The target is a DUF6265 domain-containing protein from Janthinobacterium agaricidamnosum. Its binding site spans several strands and neighboring loops, mixing hydrophobic and charged side chains.

Target sequence: MTLLMTLASAALVFAASTSHAAVAAASETESVAKLSWLAGCWHAAGPAPRYEEKWTPASDGSISGTTLGMRDGKYQPFEFAQLRVTEPGQLAYVAKPNGAPPVVFNLLSGGKPNDFTFGNLDNDFPSRIVYHRDNANSLRVSIIGTLKGKFTTVQIPMTRGKCETK

Starting nanobody: EVQLQASGGGLVQAGGSLRLSCAASRSDVVILGMGWYRQAPGKQRELVASIFLFGNTNYPDSVKGRFAISRDNAENTVYLQMNSLKPEDTAVYYCNTYVKFGGDFWGQGTQVTVSS

This is the structural model for those sequences.
Amino acid sequence: MTLLMTLASAALVFAASTSHAAVAAASETESVAKLSWLAGCWHAAGPAPRYEEKWTPASDGSISGTTLGMRDGKYQPFEFAQLRVTEPGQLAYVAKPNGAPPVVFNLLSGGKPNDFTFGNLDNDFPSRIVYHRDNANSLRVSIIGTLKGKFTTVQIPMTRGKCETK
Amino acid sequence: EVQLQASGGGLVQAGGSLRLSCAASRSDVVILGMGWYRQAPGKQRELVASIFLFGNTNYPDSVKGRFAISRDNAENTVYLQMNSLKPEDTAVYYCNTYVKFGGDFWGQGTQVTVSS
Repeated sequence: MTLLMTLASAALVFAASTSHAAVAAASETESVAKLSWLAGCWHAAGPAPRYEEKWTPASDGSISGTTLGMRDGKYQPFEFAQLRVTEPGQLAYVAKPNGAPPVVFNLLSGGKPNDFTFGNLDNDFPSRIVYHRDNANSLRVSIIGTLKGKFTTVQIPMTRGKCETK
Repeated sequence: EVQLQASGGGLVQAGGSLRLSCAASRSDVVILGMGWYRQAPGKQRELVASIFLFGNTNYPDSVKGRFAISRDNAENTVYLQMNSLKPEDTAVYYCNTYVKFGGDFWGQGTQVTVSS
């Protein structure tokens, strides 16, 4: 009884802590892994301005992104973001502006396998960011919300290509 | 077609402040990024501030700490607060936007004159 209770208490504490930490780590990795296809460089279809999203491979439970725009004949970084777990079970798109607090868009439930909708209900615009994979080399980014009192959707079709940044 | 309405220029004494604004005329257009540029007579146009959709900003050293760019995404409007103005800030100021459909758009310039 005493030895079993001591082992069960120690094992339960370690198992609970290990299981909680292992479940959280596995959930974090699994959620980010569903977006592993995003890694690489993507270019906006259509006319100027030229626009690139550069995403890292998944590492340490996150995928990091840089949005680059053409200015003065070269791509320059405009925005930084991470796809990562911010709370247990909550994958998020975290925009990281250098002069302001991070802006967090949580993954909304009920998404299709190739459709990842990130929401921020406290924003009028954007209130949703959608990453939709058409195929291995084609993606659509949608920026959605209320603009001047009107529901607005902007779609940015993108194709995989060579990374243009040094 | 996007029309940009820039306002807030004028004449101000050195050490003073001005606030410029730039609003898109259409409610169905999203400004993904904004830049404020200036051009003094005989000089090349130069960037003085930029801001992107989620608030990332950039400033050249000549204005850093004195100028602040901000945006109101719901109103499709961006602002440039210019403090501690110097005579060398005298220029025509232009706003420029990056929009998804049609590339770069430029507003009409607004004159800023800083007297010593």

Numbering runs sequentially along each chain, without an antibody numbering scheme, and every mutation is in the nanobody. All structures here are models, and every verdict on binding is a prediction drawn from them rather than a measurement.

## Position 56

What happens when Asn56, in CDR2, changes to Met? The design is predicted to bind worse than the starting nanobody, which is kept. Asn hydrogen-bonds to the target's Asn98 and Phe78 backbone. Met lies against target Phe78 and Phe80, but that packing apparently cannot replace the polar contacts.

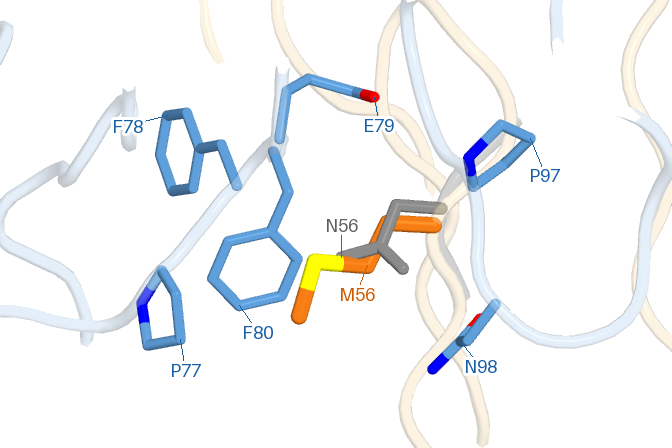
Asn56 to Met near target Phe78, Phe80 and Asn98, with the old side chain gray, the new one orange and target residues blue. The close-ups each come from a single predicted structure, whose polar contacts are dashed; the discussion ignores those that don't recur across predictions.

## Position 100

How does Lys100 to Leu fare in CDR3? It is computed to be favorable, giving a new best design so far. Leu keeps the contact with target Ile156 and adds Tyr51. These neighbors probably suit a hydrophobic side chain better than a charged one.

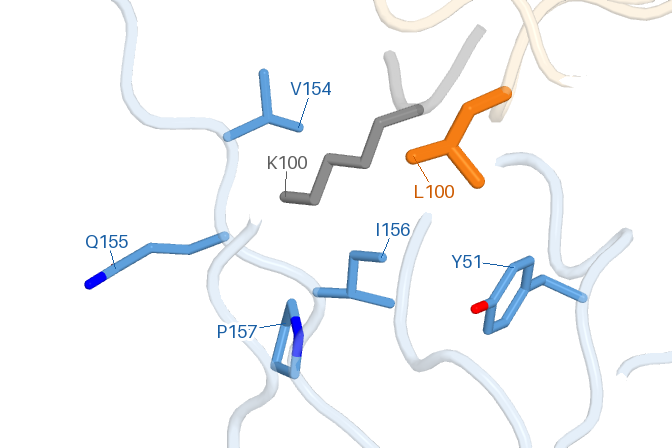
Lys100 to Leu, with target Tyr51 and Ile156.

## Positions 28 and 55

What about Asp28 to Leu in CDR1 together with Gly55 to Asp in CDR2? The design is predicted to bind far worse, so both are dropped. Leu28 finds no stable partner, and Asp55 only grazes the target's Pro97, Asn98 and Ala100. Elsewhere, contacts with target Lys148 and a hydrogen bond to Glu79 disappear. Neither mutation can be blamed individually.

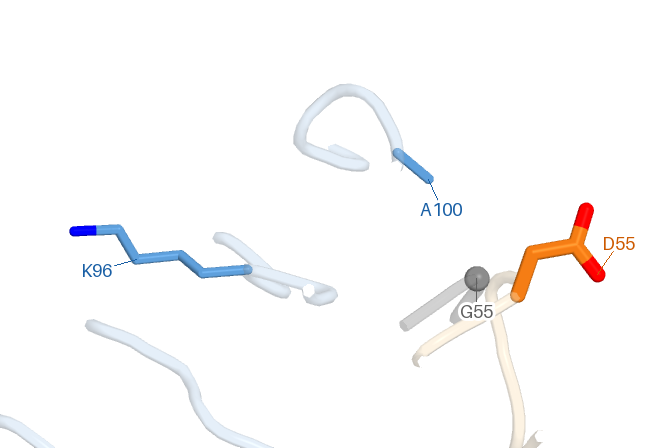
Gly55 to Asp, with target Lys96 and Ala100.

## Position 104

Does changing Asp104 to Ser in CDR3 matter? It is computed to be unfavorable, and Asp stays. Asp forms a salt bridge with target Arg71, which Ser hardly reaches. The nanobody's Tyr37 gains a hydrogen bond to that arginine, seemingly a poor substitute for paired charges.

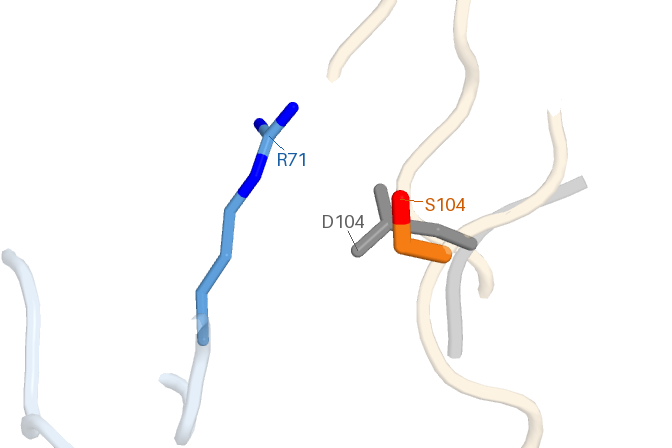
Asp104 to Ser, with target Arg71.

## Position 98

Can Tyr98, in CDR3, be changed to Met? The design is predicted to bind worse and is set aside. Met still rests against target Gly69 and Arg71 and adds Phe78, but loses the hydrogen bond to the Met70 backbone. The nanobody's Asp104 also loses its salt bridge, and both losses may contribute.

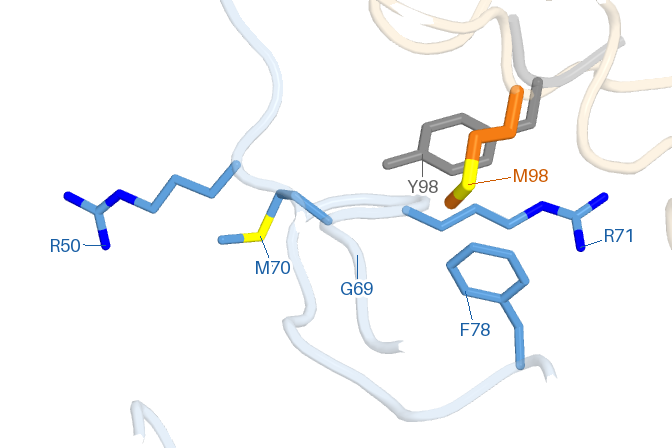
Tyr98 to Met, with target Gly69, Met70, Arg71 and Phe78.

## Position 55

What does Gly55 to Pro do in CDR2? This mutation is computed to be unfavorable, so Gly remains. Where Gly merely brushes target Lys96, Pro gains a backbone hydrogen bond to it, yet contacts with target Lys148, Phe125 and Tyr51 vanish elsewhere. Proline's rigid ring may restrict a loop that needs glycine's freedom.

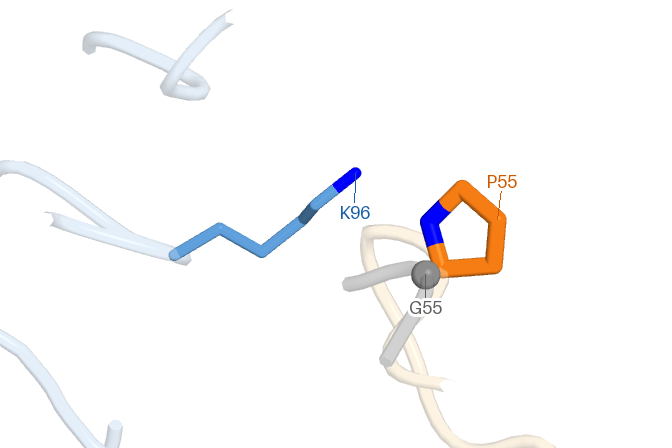
Gly55 to Pro, with target Lys96.

## Position 30

Where does Val30 to Phe, in CDR1, lead? Predicted binding is about the same, and Val is retained. Val touches target Phe125 and Val154, and the larger ring extends to Ile143 and Ile156. Losses elsewhere, including the nanobody's Phe101 contact with Ile156, may offset the gain.

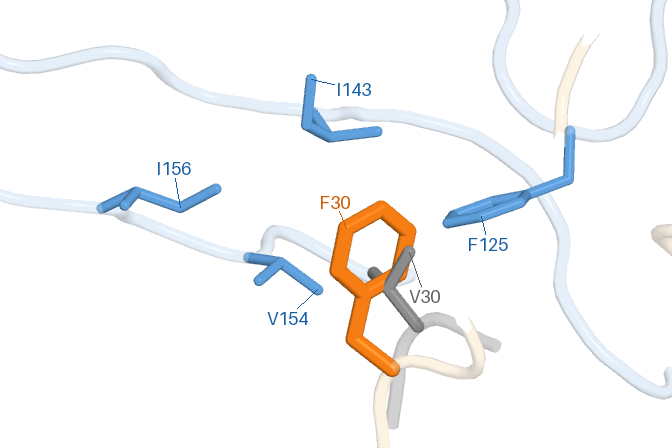
Val30 to Phe, with target Phe125, Ile143, Val154 and Ile156.

## Positions 54 and 103

And Phe54 to Leu in CDR2, paired with Gly103 to Leu in CDR3? The pair is computed to be roughly neutral and is not adopted. Leu54 preserves the backbone hydrogen bond to target Glu79 and the packing against Ala95, Phe105 and Pro126, suggesting that this pocket accepts either hydrophobic residue. Position 103 has no lasting contact before or after.

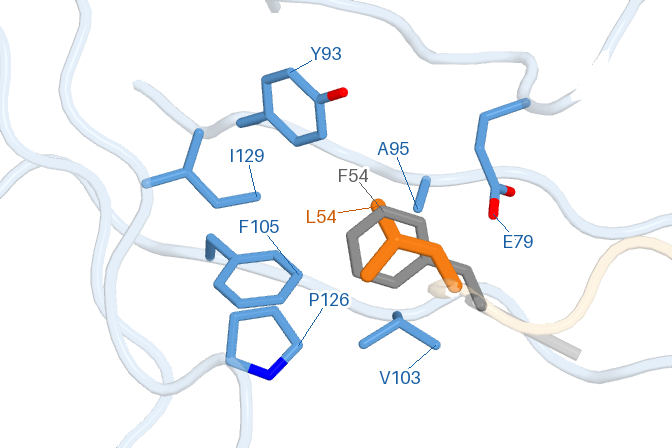
Phe54 to Leu, with target Glu79, Ala95, Phe105 and Pro126.

## Position 33

What follows from Gly33 to Leu in CDR1? The design is predicted to bind better and becomes the best design so far, carrying Leu33 and Leu100. Gly has no consistent contact, whereas Leu reaches target Phe78. Covering this aromatic ring plausibly outweighs the contacts lost elsewhere with target Lys148 and Phe125.

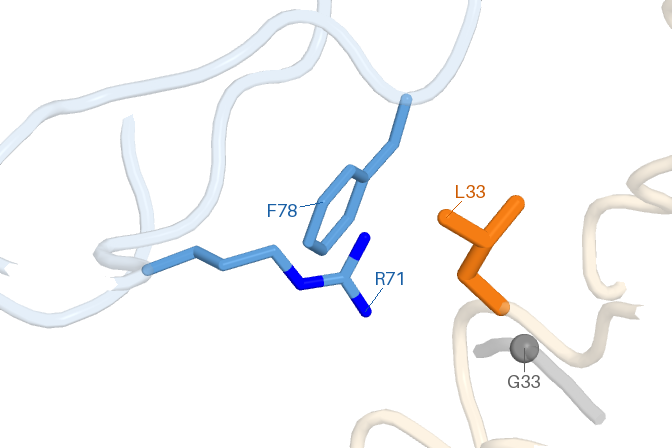
Gly33 to Leu, with target Arg71 and Phe78.

## Position 53

How does CDR2 respond to changing Leu53 to Arg? The mutation is computed to be strongly unfavorable, and Leu stays. Arg makes a salt bridge with target Glu79 but gives up Leu's packing against Phe125, Pro126 and Ile143. The hydrophobic patch appears to be worth more than the new ion pair.

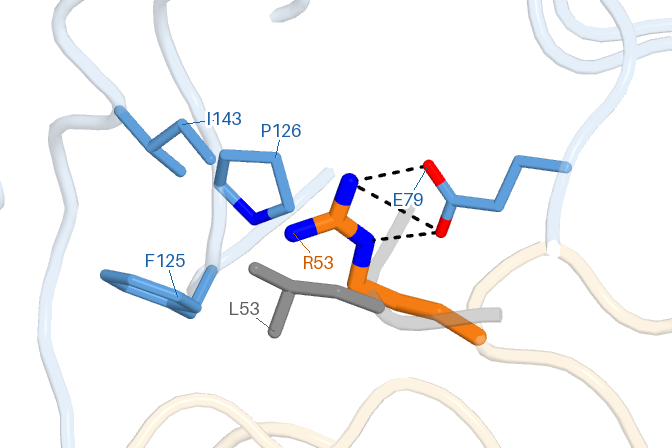
Leu53 to Arg, with target Glu79, Phe125, Pro126 and Ile143.

## Position 29

Does Val29 to Ile, in CDR1, make a difference? Predicted binding is essentially unchanged, so the best design so far stands. Neither side chain holds a contact with the target, which probably leaves the extra carbon nothing to do.

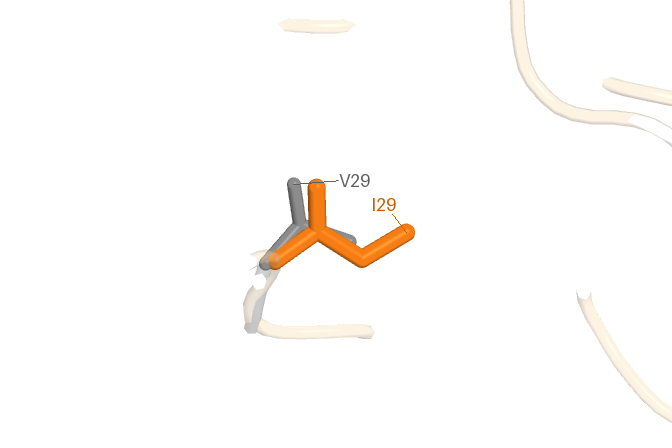
Val29 to Ile, with no target residue close enough to draw.

## Position 98 again

What if Tyr98 changes to Thr? The design is predicted to bind much worse and is discarded. Tyr here hydrogen-bonds to the target's Arg50 and Met70 backbones and lies against Gly69, Met70 and Phe78. Short Thr offers only a hydrogen bond to target Arg71, and the nanobody shifts position. Together with the Met result, this suggests that both Tyr's bulk and its hydrogen bonding count.

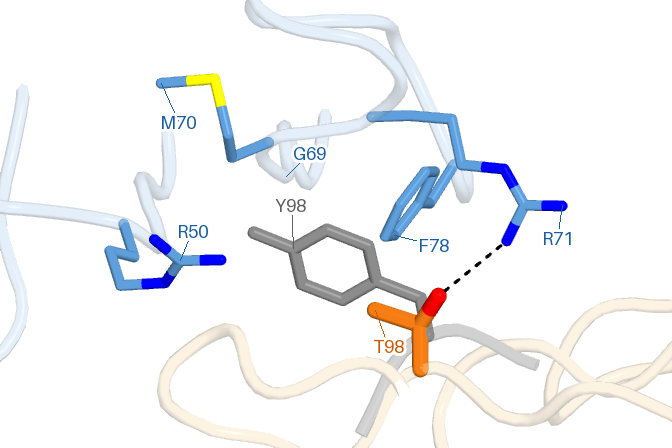
Tyr98 to Thr, with target Arg50, Gly69, Met70, Arg71 and Phe78.

## Position 100 again

What comes of changing Leu100 to Gly? It is computed to be highly unfavorable, and Leu is kept. Without a side chain, the position loses target Ile156 and the nanobody settles differently. Lys and Leu both reach that residue, so covering it seems important.

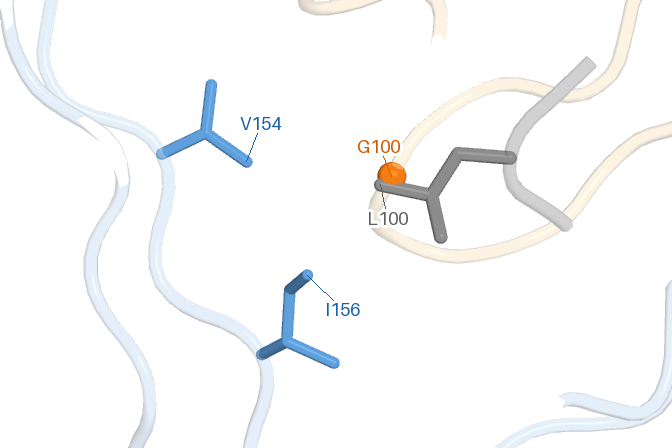
Leu100 to Gly, with target Val154 and Ile156.

## Position 104 again

How does Asp104 to Phe compare? The design is predicted to bind far worse, leaving Asp in place. The salt bridge and packing with target Arg71 go, and Phe finds no steady partner. As with Ser, the missing negative charge is the likely cause.

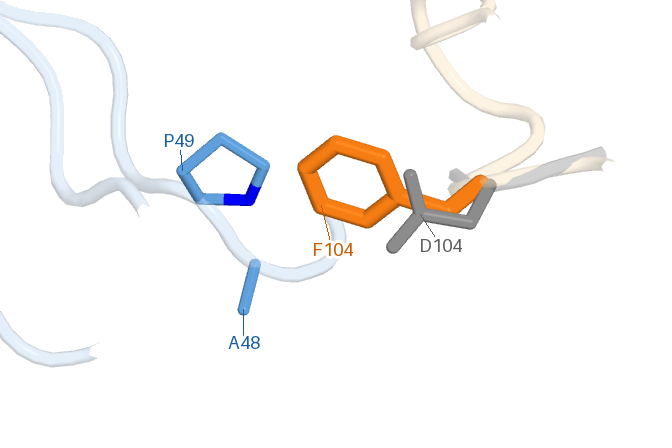
Asp104 to Phe near target Ala48 and Pro49, with the old binder laid onto the new pose.

## Positions 52 and 102

What do Phe52 to Lys in CDR2 and Gly102 to Glu in CDR3 do together? The design is predicted to bind better, and both are carried forward. Lys52 keeps Phe's contact with target Phe78 but loses Thr67 and Glu79, while Glu102 only skims target Pro49, where Gly had no stable contact. The nanobody moves, regaining contacts with target Lys148 and adding a hydrogen bond to Thr152. The mutated residues' own contacts do not explain the gain, and neither can be credited alone.

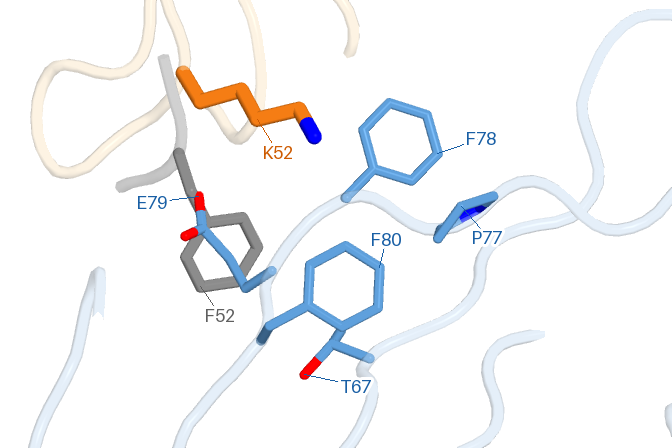
Phe52 to Lys, with target Thr67, Phe78 and Glu79.

## What this target asks of a binder

The best design overall combines Gly33 to Leu, Phe52 to Lys, Lys100 to Leu and Gly102 to Glu. It is predicted to bind far better than the starting nanobody, with a confidently modeled interface.

Final nanobody: EVQLQASGGGLVQAGGSLRLSCAASRSDVVILLMGWYRQAPGKQRELVASIKLFGNTNYPDSVKGRFAISRDNAENTVYLQMNSLKPEDTAVYYCNTYVLFEGDFWGQGTQVTVSS

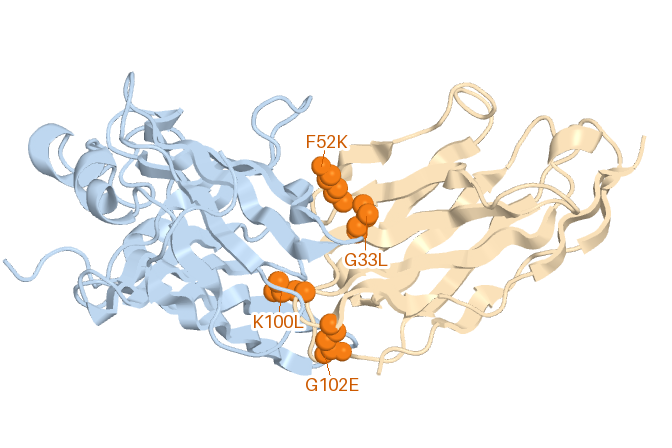
The final complex, with the target pale blue, the nanobody pale orange and side chains that differ from the start as orange spheres.

The predictions favor hydrophobic side chains on the target's nonpolar patches: Leu33 on Phe78, Leu53 by Pro126, Phe54 among Ala95, Phe105 and Pro126, and Leu100 against Tyr51 and Ile156. They also favor specific polar partners: Asp104 for the target's Arg71, Tyr98 for its Met70 backbone, and Asn over Met at position 56. Lys52 and Glu102 are supported only as a pair.

They argue against trading Leu53's packing for a charge, shrinking positions 98 or 100, removing the charge at 104, or stiffening position 55 with Pro. Extra bulk at 29 or 30 brings no predicted gain.